Substitutions in a minibinder against a putative Fis-like DNA-binding protein

The target was a putative Fis-like DNA-binding protein from Gammaproteobacteria.

Target sequence: MYTQTHHGLNTEQPTPTTEMGTHRPPRLDVCLEKALSRYFAELDGHAPNELYRRVLDQVEPPLLETVMIYTRGNQSRASEILGISRGTLRTKLKRYNMA

Starting binder sequence: SDLEEAEAARDKALYLLQNPDLTFEEIDEVKQAWRNVAGEKLVRALAEGSEEGQRKIRAFRRMFRQFMQAYNEAMARKRAQQ

All the structures and binding outcomes described here were computed, and none was measured.

Step 1. The F60Y variant was predicted to bind much more strongly than the starting design. Phe60, on the binder's third helix, had only grazed target Ile69, and tyrosine did the same. The added hydroxyl may have suited a partly exposed position or steadied the binder's fold, but the contacts did not explain the gain. This became the best design so far, and Tyr60 was carried forward.

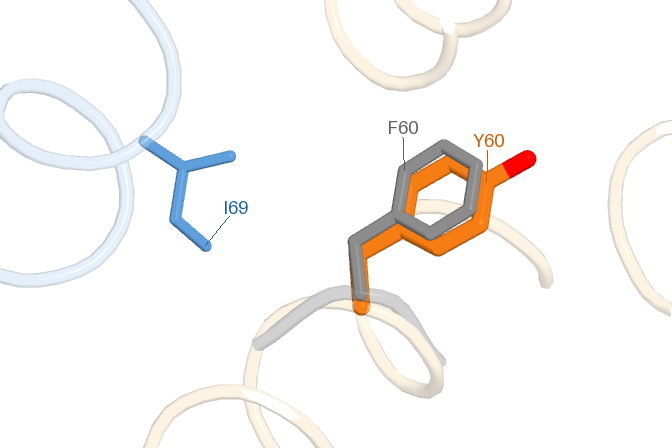
F60Y beside target Ile69, with the old side chain in gray, the new one in orange and the target in blue. The close-ups each come from a single predicted structure, whose polar contacts are dashed; only those that persist from model to model count as bonds in the text.

Step 2. Consider L46N, which tended to worsen predicted binding greatly against the best design so far. Leu46, on the binder's second helix, had rested against target Tyr70, whereas asparagine made no lasting contact. A polar amide was probably a poor replacement for a hydrocarbon surface covering an aromatic ring. Leu46 stayed.

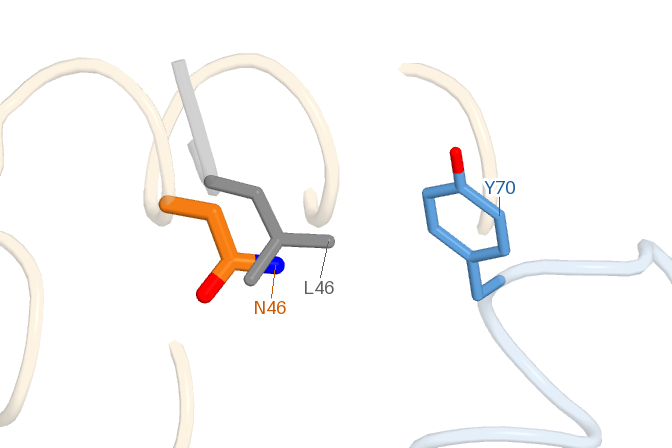
L46N next to target Tyr70.

Step 3. In this model, A38V, V43F, Q54F and R61W together appeared to leave the binder far worse at binding the target. On the second helix, binder Ala38 had brushed target Ile69 and binder Val43 had leaned on target Tyr70. On the third, binder Gln54 had no steady partner, while binder Arg61 lay against target Pro62 and formed a salt bridge with target Glu65. The variant could not be placed reliably and was dropped. Added bulk and the lost charge were both plausible causes.

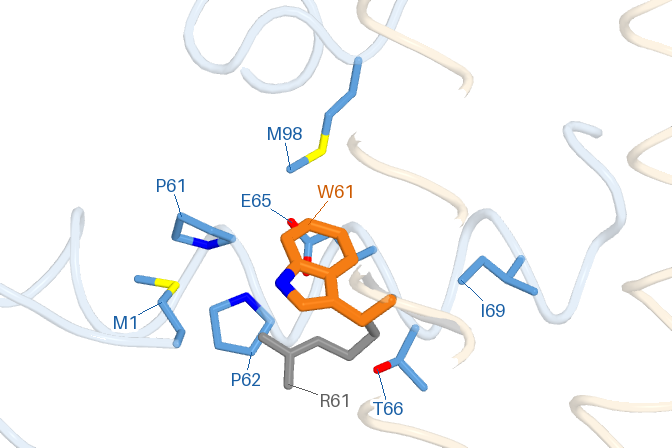
R61W laid onto the earlier design's pose, near target Pro62, Glu65, Thr66 and Ile69.

Step 4. As for L42F, the binder ended up with much weaker predicted binding. Leu42, on its second helix, sat against target Thr66, Ile69 and Tyr70, and phenylalanine reached the same residues, so no missing partner explained the result. The rigid ring may have fitted this patch less well than the smaller, branched leucine, which was retained.

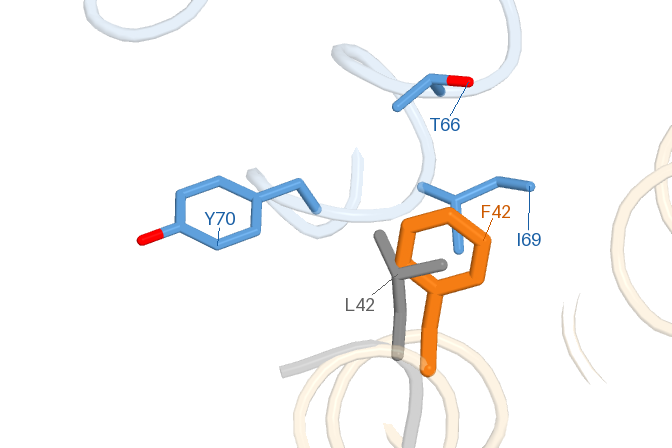
L42F among target Thr66, Ile69 and Tyr70.

Step 5. The E40H variant probably bound far less strongly, according to the prediction. Glu40, on the binder's second helix, had made only glancing contact with Arg72 in a target loop, yet with histidine no dependable binding arrangement emerged. The acid may have offered a longer-range attraction to the arginine, although no salt bridge was seen. Glu40 was kept.

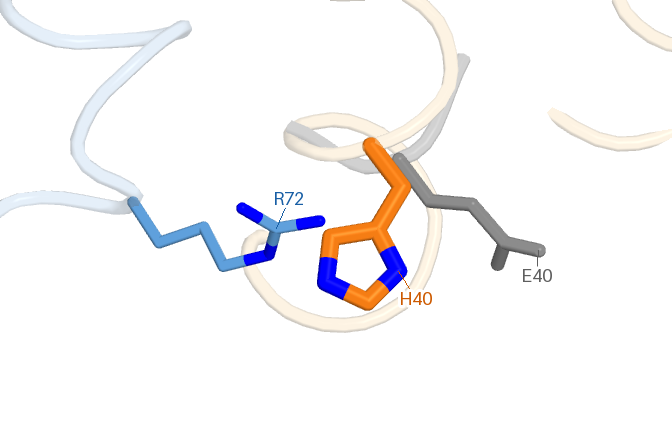
E40H superimposed on the earlier design's pose, beside target Arg72.

Step 6. Consider next R61L, which sharply worsened modelled binding. Binder Arg61 had provided both packing against target Pro62 and Glu65 and a positive charge to pair with that glutamate. Leucine could offer a nonpolar surface but neither the reach nor the charge, and the binder's position on the target became uncertain. This substitution, which was not kept, showed that replacing Arg61 alone was enough for a large loss.

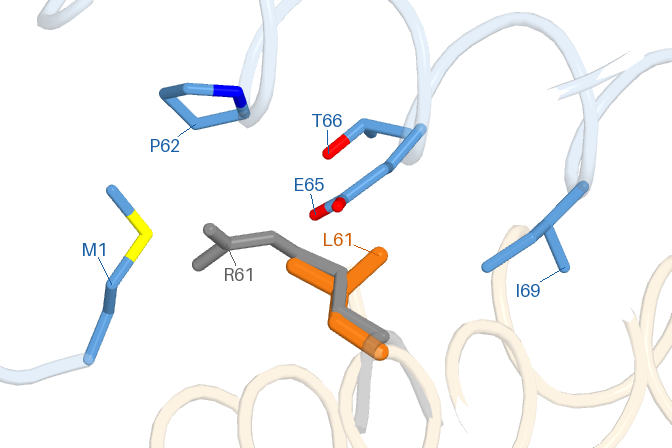
R61L overlaid on the earlier design's pose, with target Pro62, Glu65, Thr66 and Ile69.

Step 7. In the model, E40W appeared to leave the binder much worse at binding the target. Like histidine, tryptophan at binder position 40 gave no convincing complex. Both replaced an acid near target Arg72 with an aromatic ring, so the effects of charge and shape could not be separated. Glu40 again stayed, apparently mattering more than its faint contact suggested.

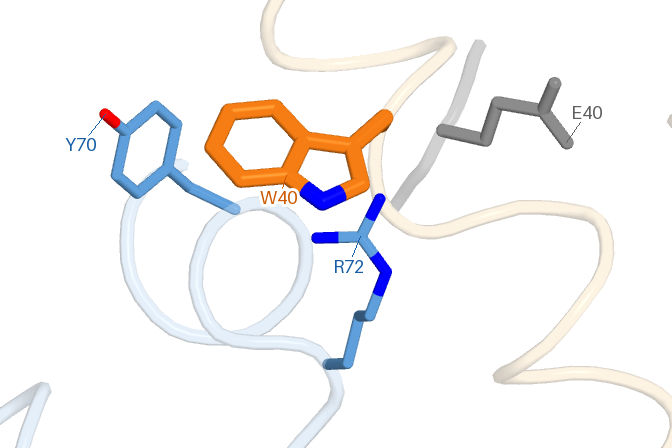
E40W laid onto the earlier design's pose, near target Tyr70 and Arg72.

Step 8. As for E51Q, Y60L, F64T and M68W, all on the third helix, the binder ended up binding worse in the prediction. Binder Phe64 had nestled against target Glu65, Met68, Ile69 and Met98, of which threonine retained only Ile69. Binder Met68 had pressed on target Met98, while tryptophan merely skimmed target Met98 and Ala99. Binder Gln51 still lay against target His23 but lacked the glutamate's hydrogen bond, and binder Leu60 grazed target Ile69 as tyrosine had. The hydrogen bond from binder Asn72 to the backbone of target Asn97 also disappeared. Thinner packing around the target's methionines seemed a likely cause, though no substitution was isolated, and none was kept.

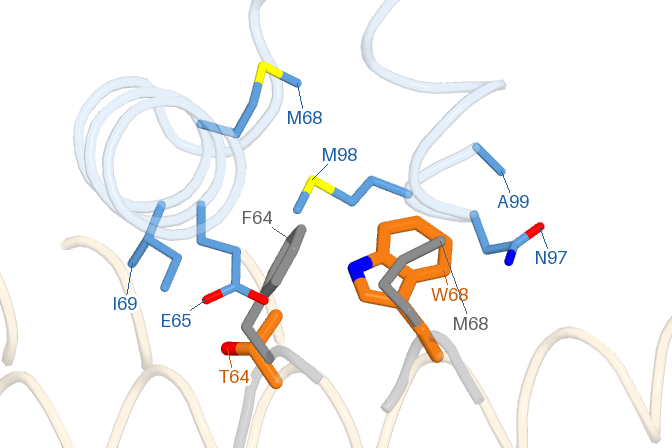
F64T and M68W facing target Glu65, Met68, Ile69, Asn97, Met98 and Ala99.

Step 9. The R61M variant was expected to bind far less strongly than the best design so far. Methionine is long and flexible, a closer mimic of the arginine stem than leucine, yet the binder again found no well-defined position. That pointed to the charged tip and its salt bridge with target Glu65 as the likely requirement. Binder Arg61 remained.

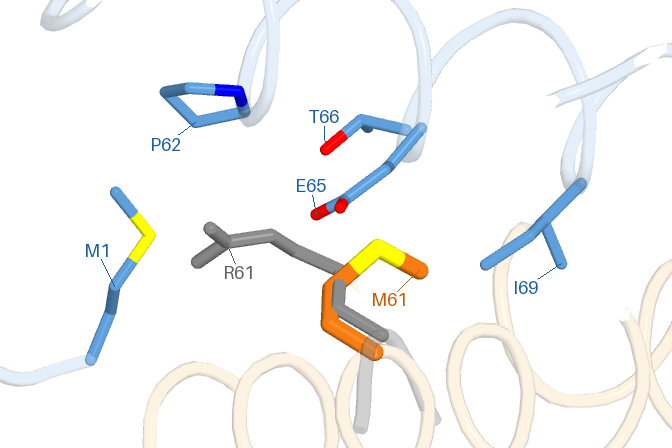
R61M superimposed on the earlier design's pose, near target Pro62, Glu65, Thr66 and Ile69.

Step 10. Consider R35M, L42N, E51R and F64G, which together greatly worsened computed binding. Binder Arg35, on the second helix, had lain along target Arg72 and Gly73, and binder Glu51 had hydrogen-bonded to target His23. The other substitutions removed the hydrophobic side chains of binder Leu42 and Phe64 from around target Ile69, and glycine may also have loosened the third helix. No reliable complex was obtained to help apportion the damage, and the set was discarded.

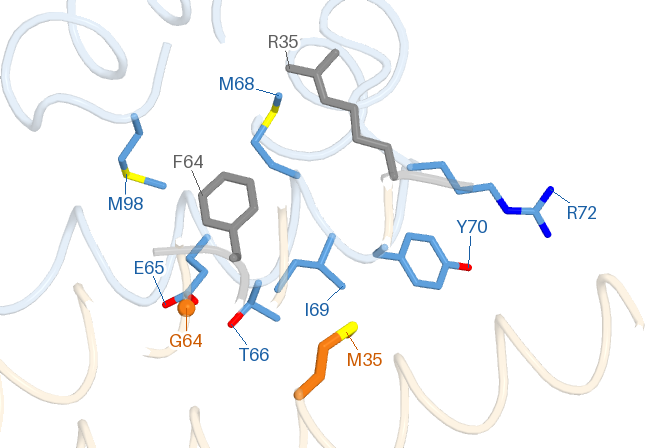
F64G and R35M with target residues including Glu65, Met68, Ile69, Arg72 and Met98.

Step 11. In this model, N36I, E40D, F64K and R65K appeared to make the binder far poorer at binding the target. Binder Asn36 and Glu40 had both lightly touched target Arg72, and binder Arg65, on the third helix, had formed its own salt bridge with target Glu65. The variant had no trustworthy placement and was not kept. Putting a charged lysine into the largely hydrophobic site of binder Phe64 was an obvious suspect, but even E40D and R65K, which preserved charge, altered reach and geometry.

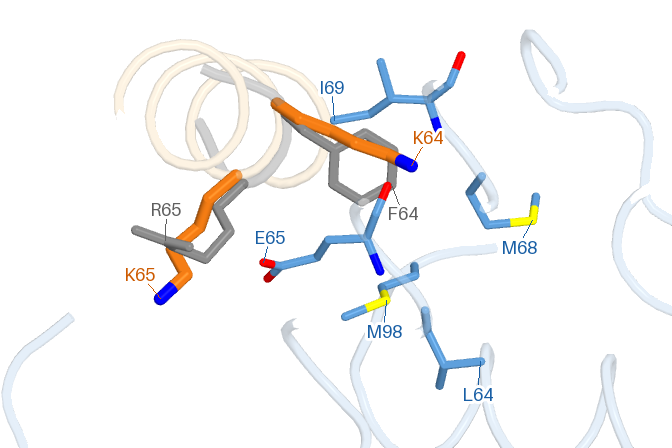
F64K and R65K overlaid on the earlier design's pose, near target Glu65, Met68, Ile69 and Met98.

Step 12. With R35D, R65H, M68Q and N72H, the binder ended up far worse in predicted binding. Its position was unresolved, so only the old contacts offered clues. Mostly neutral histidine would replace binder Arg65 poorly opposite target Glu65, and glutamine would bring a polar group to target Met98. Aspartate may have destabilized the second helix beside target Arg72 and Gly73, while replacing binder Asn72 risked the backbone hydrogen bond to target Asn97. None was carried forward.

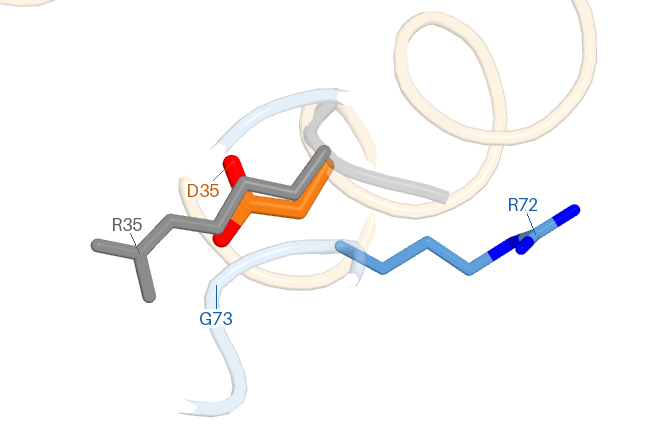
R35D laid onto the earlier design's pose, beside target Arg72 and Gly73.

Step 13. The variant with G39W, V43M, E51R and R61I was predicted to bind much less strongly. Gly39, on the binder's second helix, had sat just within reach of target Ile69 and Arg72, perhaps leaving no room for tryptophan. The other substitutions changed the partners of target Tyr70, His23 and Glu65, and no clear binding mode survived. Losing binder Arg61 could have sufficed, so this discarded variant said little about the other positions.

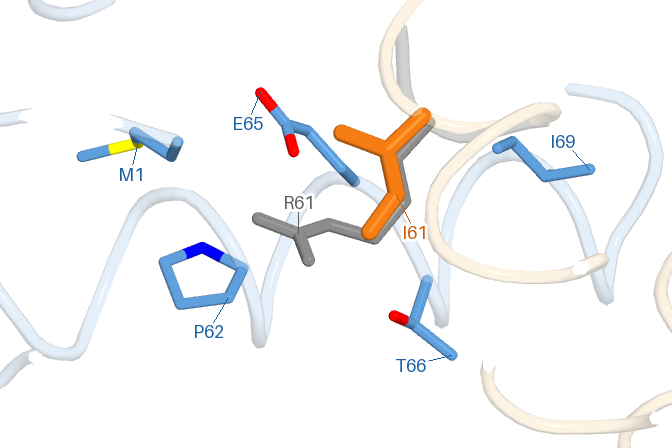
R61I superimposed on the earlier design's pose, with target Pro62, Glu65, Thr66 and Ile69.

Step 14. Consider R35L, which tended to improve predicted binding. Binder Arg35 had rested on target Arg72 and Gly73, and leucine kept only the contact with Arg72. It probably relieved repulsion between the positive side chains while still offering a nonpolar surface to the target arginine, and it is also a good helix former. This became the best design so far, carrying Leu35 along with Tyr60.

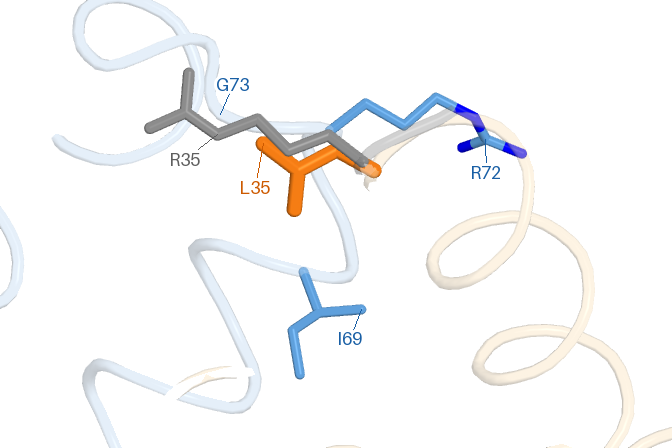
R35L near target Ile69, Arg72 and Gly73.

Step 15. In the model, L35R, A38R, R61P and M68F appeared to leave the binder far worse at binding than the Leu35 design. They undid the previous substitution, put a large charged residue near target Ile69 and changed the partner of target Met98 to a rigid ring. Proline removed the charge that binder Arg61 had offered target Glu65 and probably distorted the third helix. The complex could not be modelled with confidence, and the set was dropped.

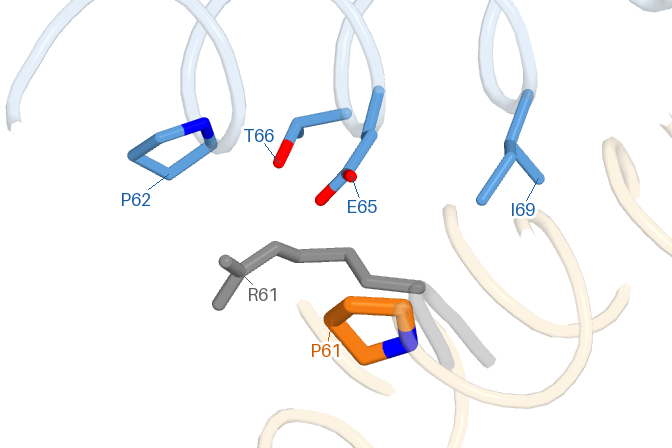
R61P overlaid on the earlier design's pose, near target Pro62, Glu65, Thr66 and Ile69.

Step 16. As for E51Q, the binder ended up with about the same predicted binding as before. In the best design so far, binder Glu51 only brushed target His23, and glutamine made no persistent contact. That interaction seemed dispensable here, hinting that the loss in step 8 came from the other substitutions, although the background differed. Glu51 stayed.

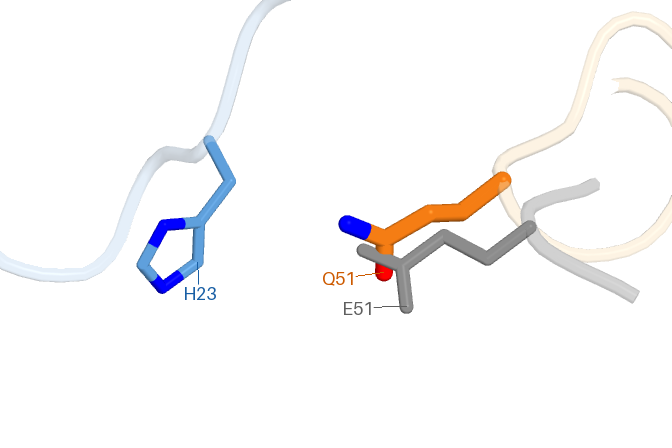
E51Q near target His23.

Step 17. The variant with D11E, D28R, R44K and F67V probably bound more strongly, by the model's estimate. Binder position 11 lay on the first helix, 28 and 44 on the second, and 67 on the third. None held a steady contact with the target before or after, so the contacts did not explain the gain. Helix stability, internal packing or overall charge may have contributed. All four were carried forward as the best design so far, with none individually credited.

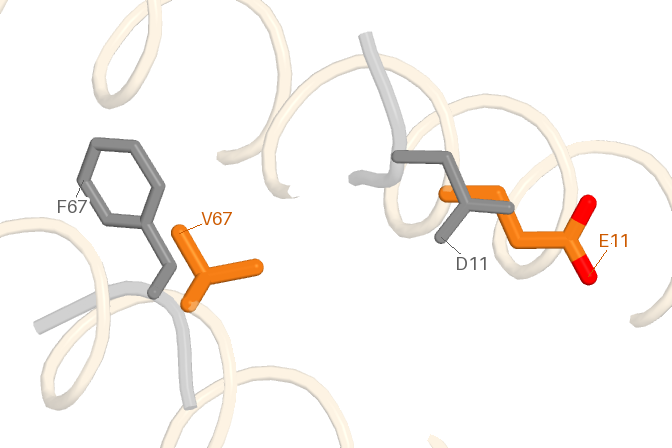
D11E and F67V, with no target residue close enough to be drawn.

Step 18. Consider G39D, E40D, R61L and F64I, which together severely worsened predicted binding. The aspartates altered the binder surface near target Ile69 and Arg72, and isoleucine replaced the ring that had reached target Met68 and Met98. R61L, already very costly alone, again removed a salt-bridge partner of target Glu65. The variant settled into no reliable position and was not kept.

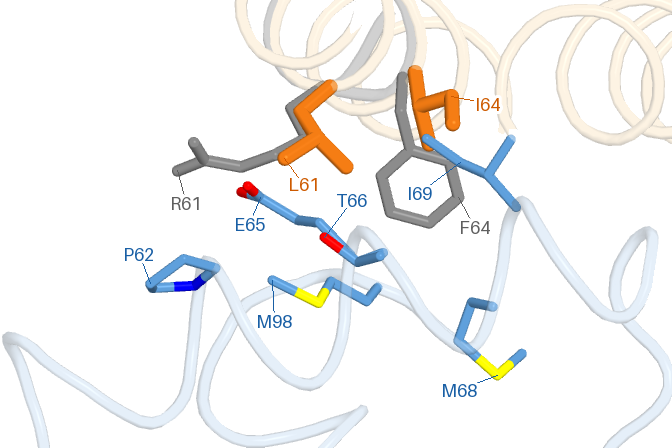
R61L and F64I laid onto the earlier design's pose, near target Pro62, Glu65, Met68, Ile69 and Met98.

The best design overall came from step 17. It carried D11E, D28R, R35L, R44K, F60Y and F67V, had a confidently modelled interface, and was predicted to bind far better than the start.

Final binder sequence: SDLEEAEAAREKALYLLQNPDLTFEEIREVKQAWLNVAGEKLVKALAEGSEEGQRKIRAYRRMFRQVMQAYNEAMARKRAQQ

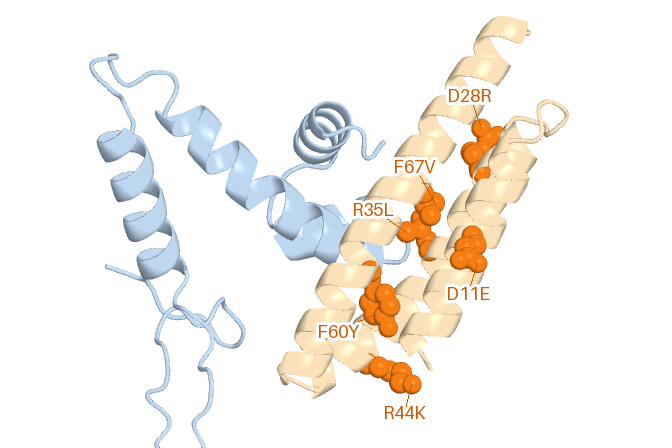
The whole final complex, with the target in pale blue, the binder in pale orange and side chains that differ from the start as orange spheres.

Against this target, the predictions favored hydrophobic packing from the binder's second and third helices, with positive charge opposite target Glu65. Binder Leu42, Val43 and Leu46 supplied aliphatic side chains around target Tyr70, while binder Phe64 spanned target Met68, Ile69 and Met98, with binder Met68 also covering the last of these. Binder Arg61 and Arg65 paired with target Glu65, and the amides of binder Gln32 and Asn72 hydrogen-bonded to the target backbone at Arg72 and Asn97, respectively. Single substitutions supported leucine at binder positions 35, 42 and 46, glutamate at 40, tyrosine at 60 and arginine at 61, while 51 tolerated glutamine. The case for the other positions rested on contacts or combined substitutions.

The predictions argued against an uncharged residue at binder position 61, an aromatic ring at 40 or 42, a small polar residue at 46 and arginine at 35, beside target Arg72. Less directly, they also argued against giving up binder Phe64, since every variant that lacked it fared worse.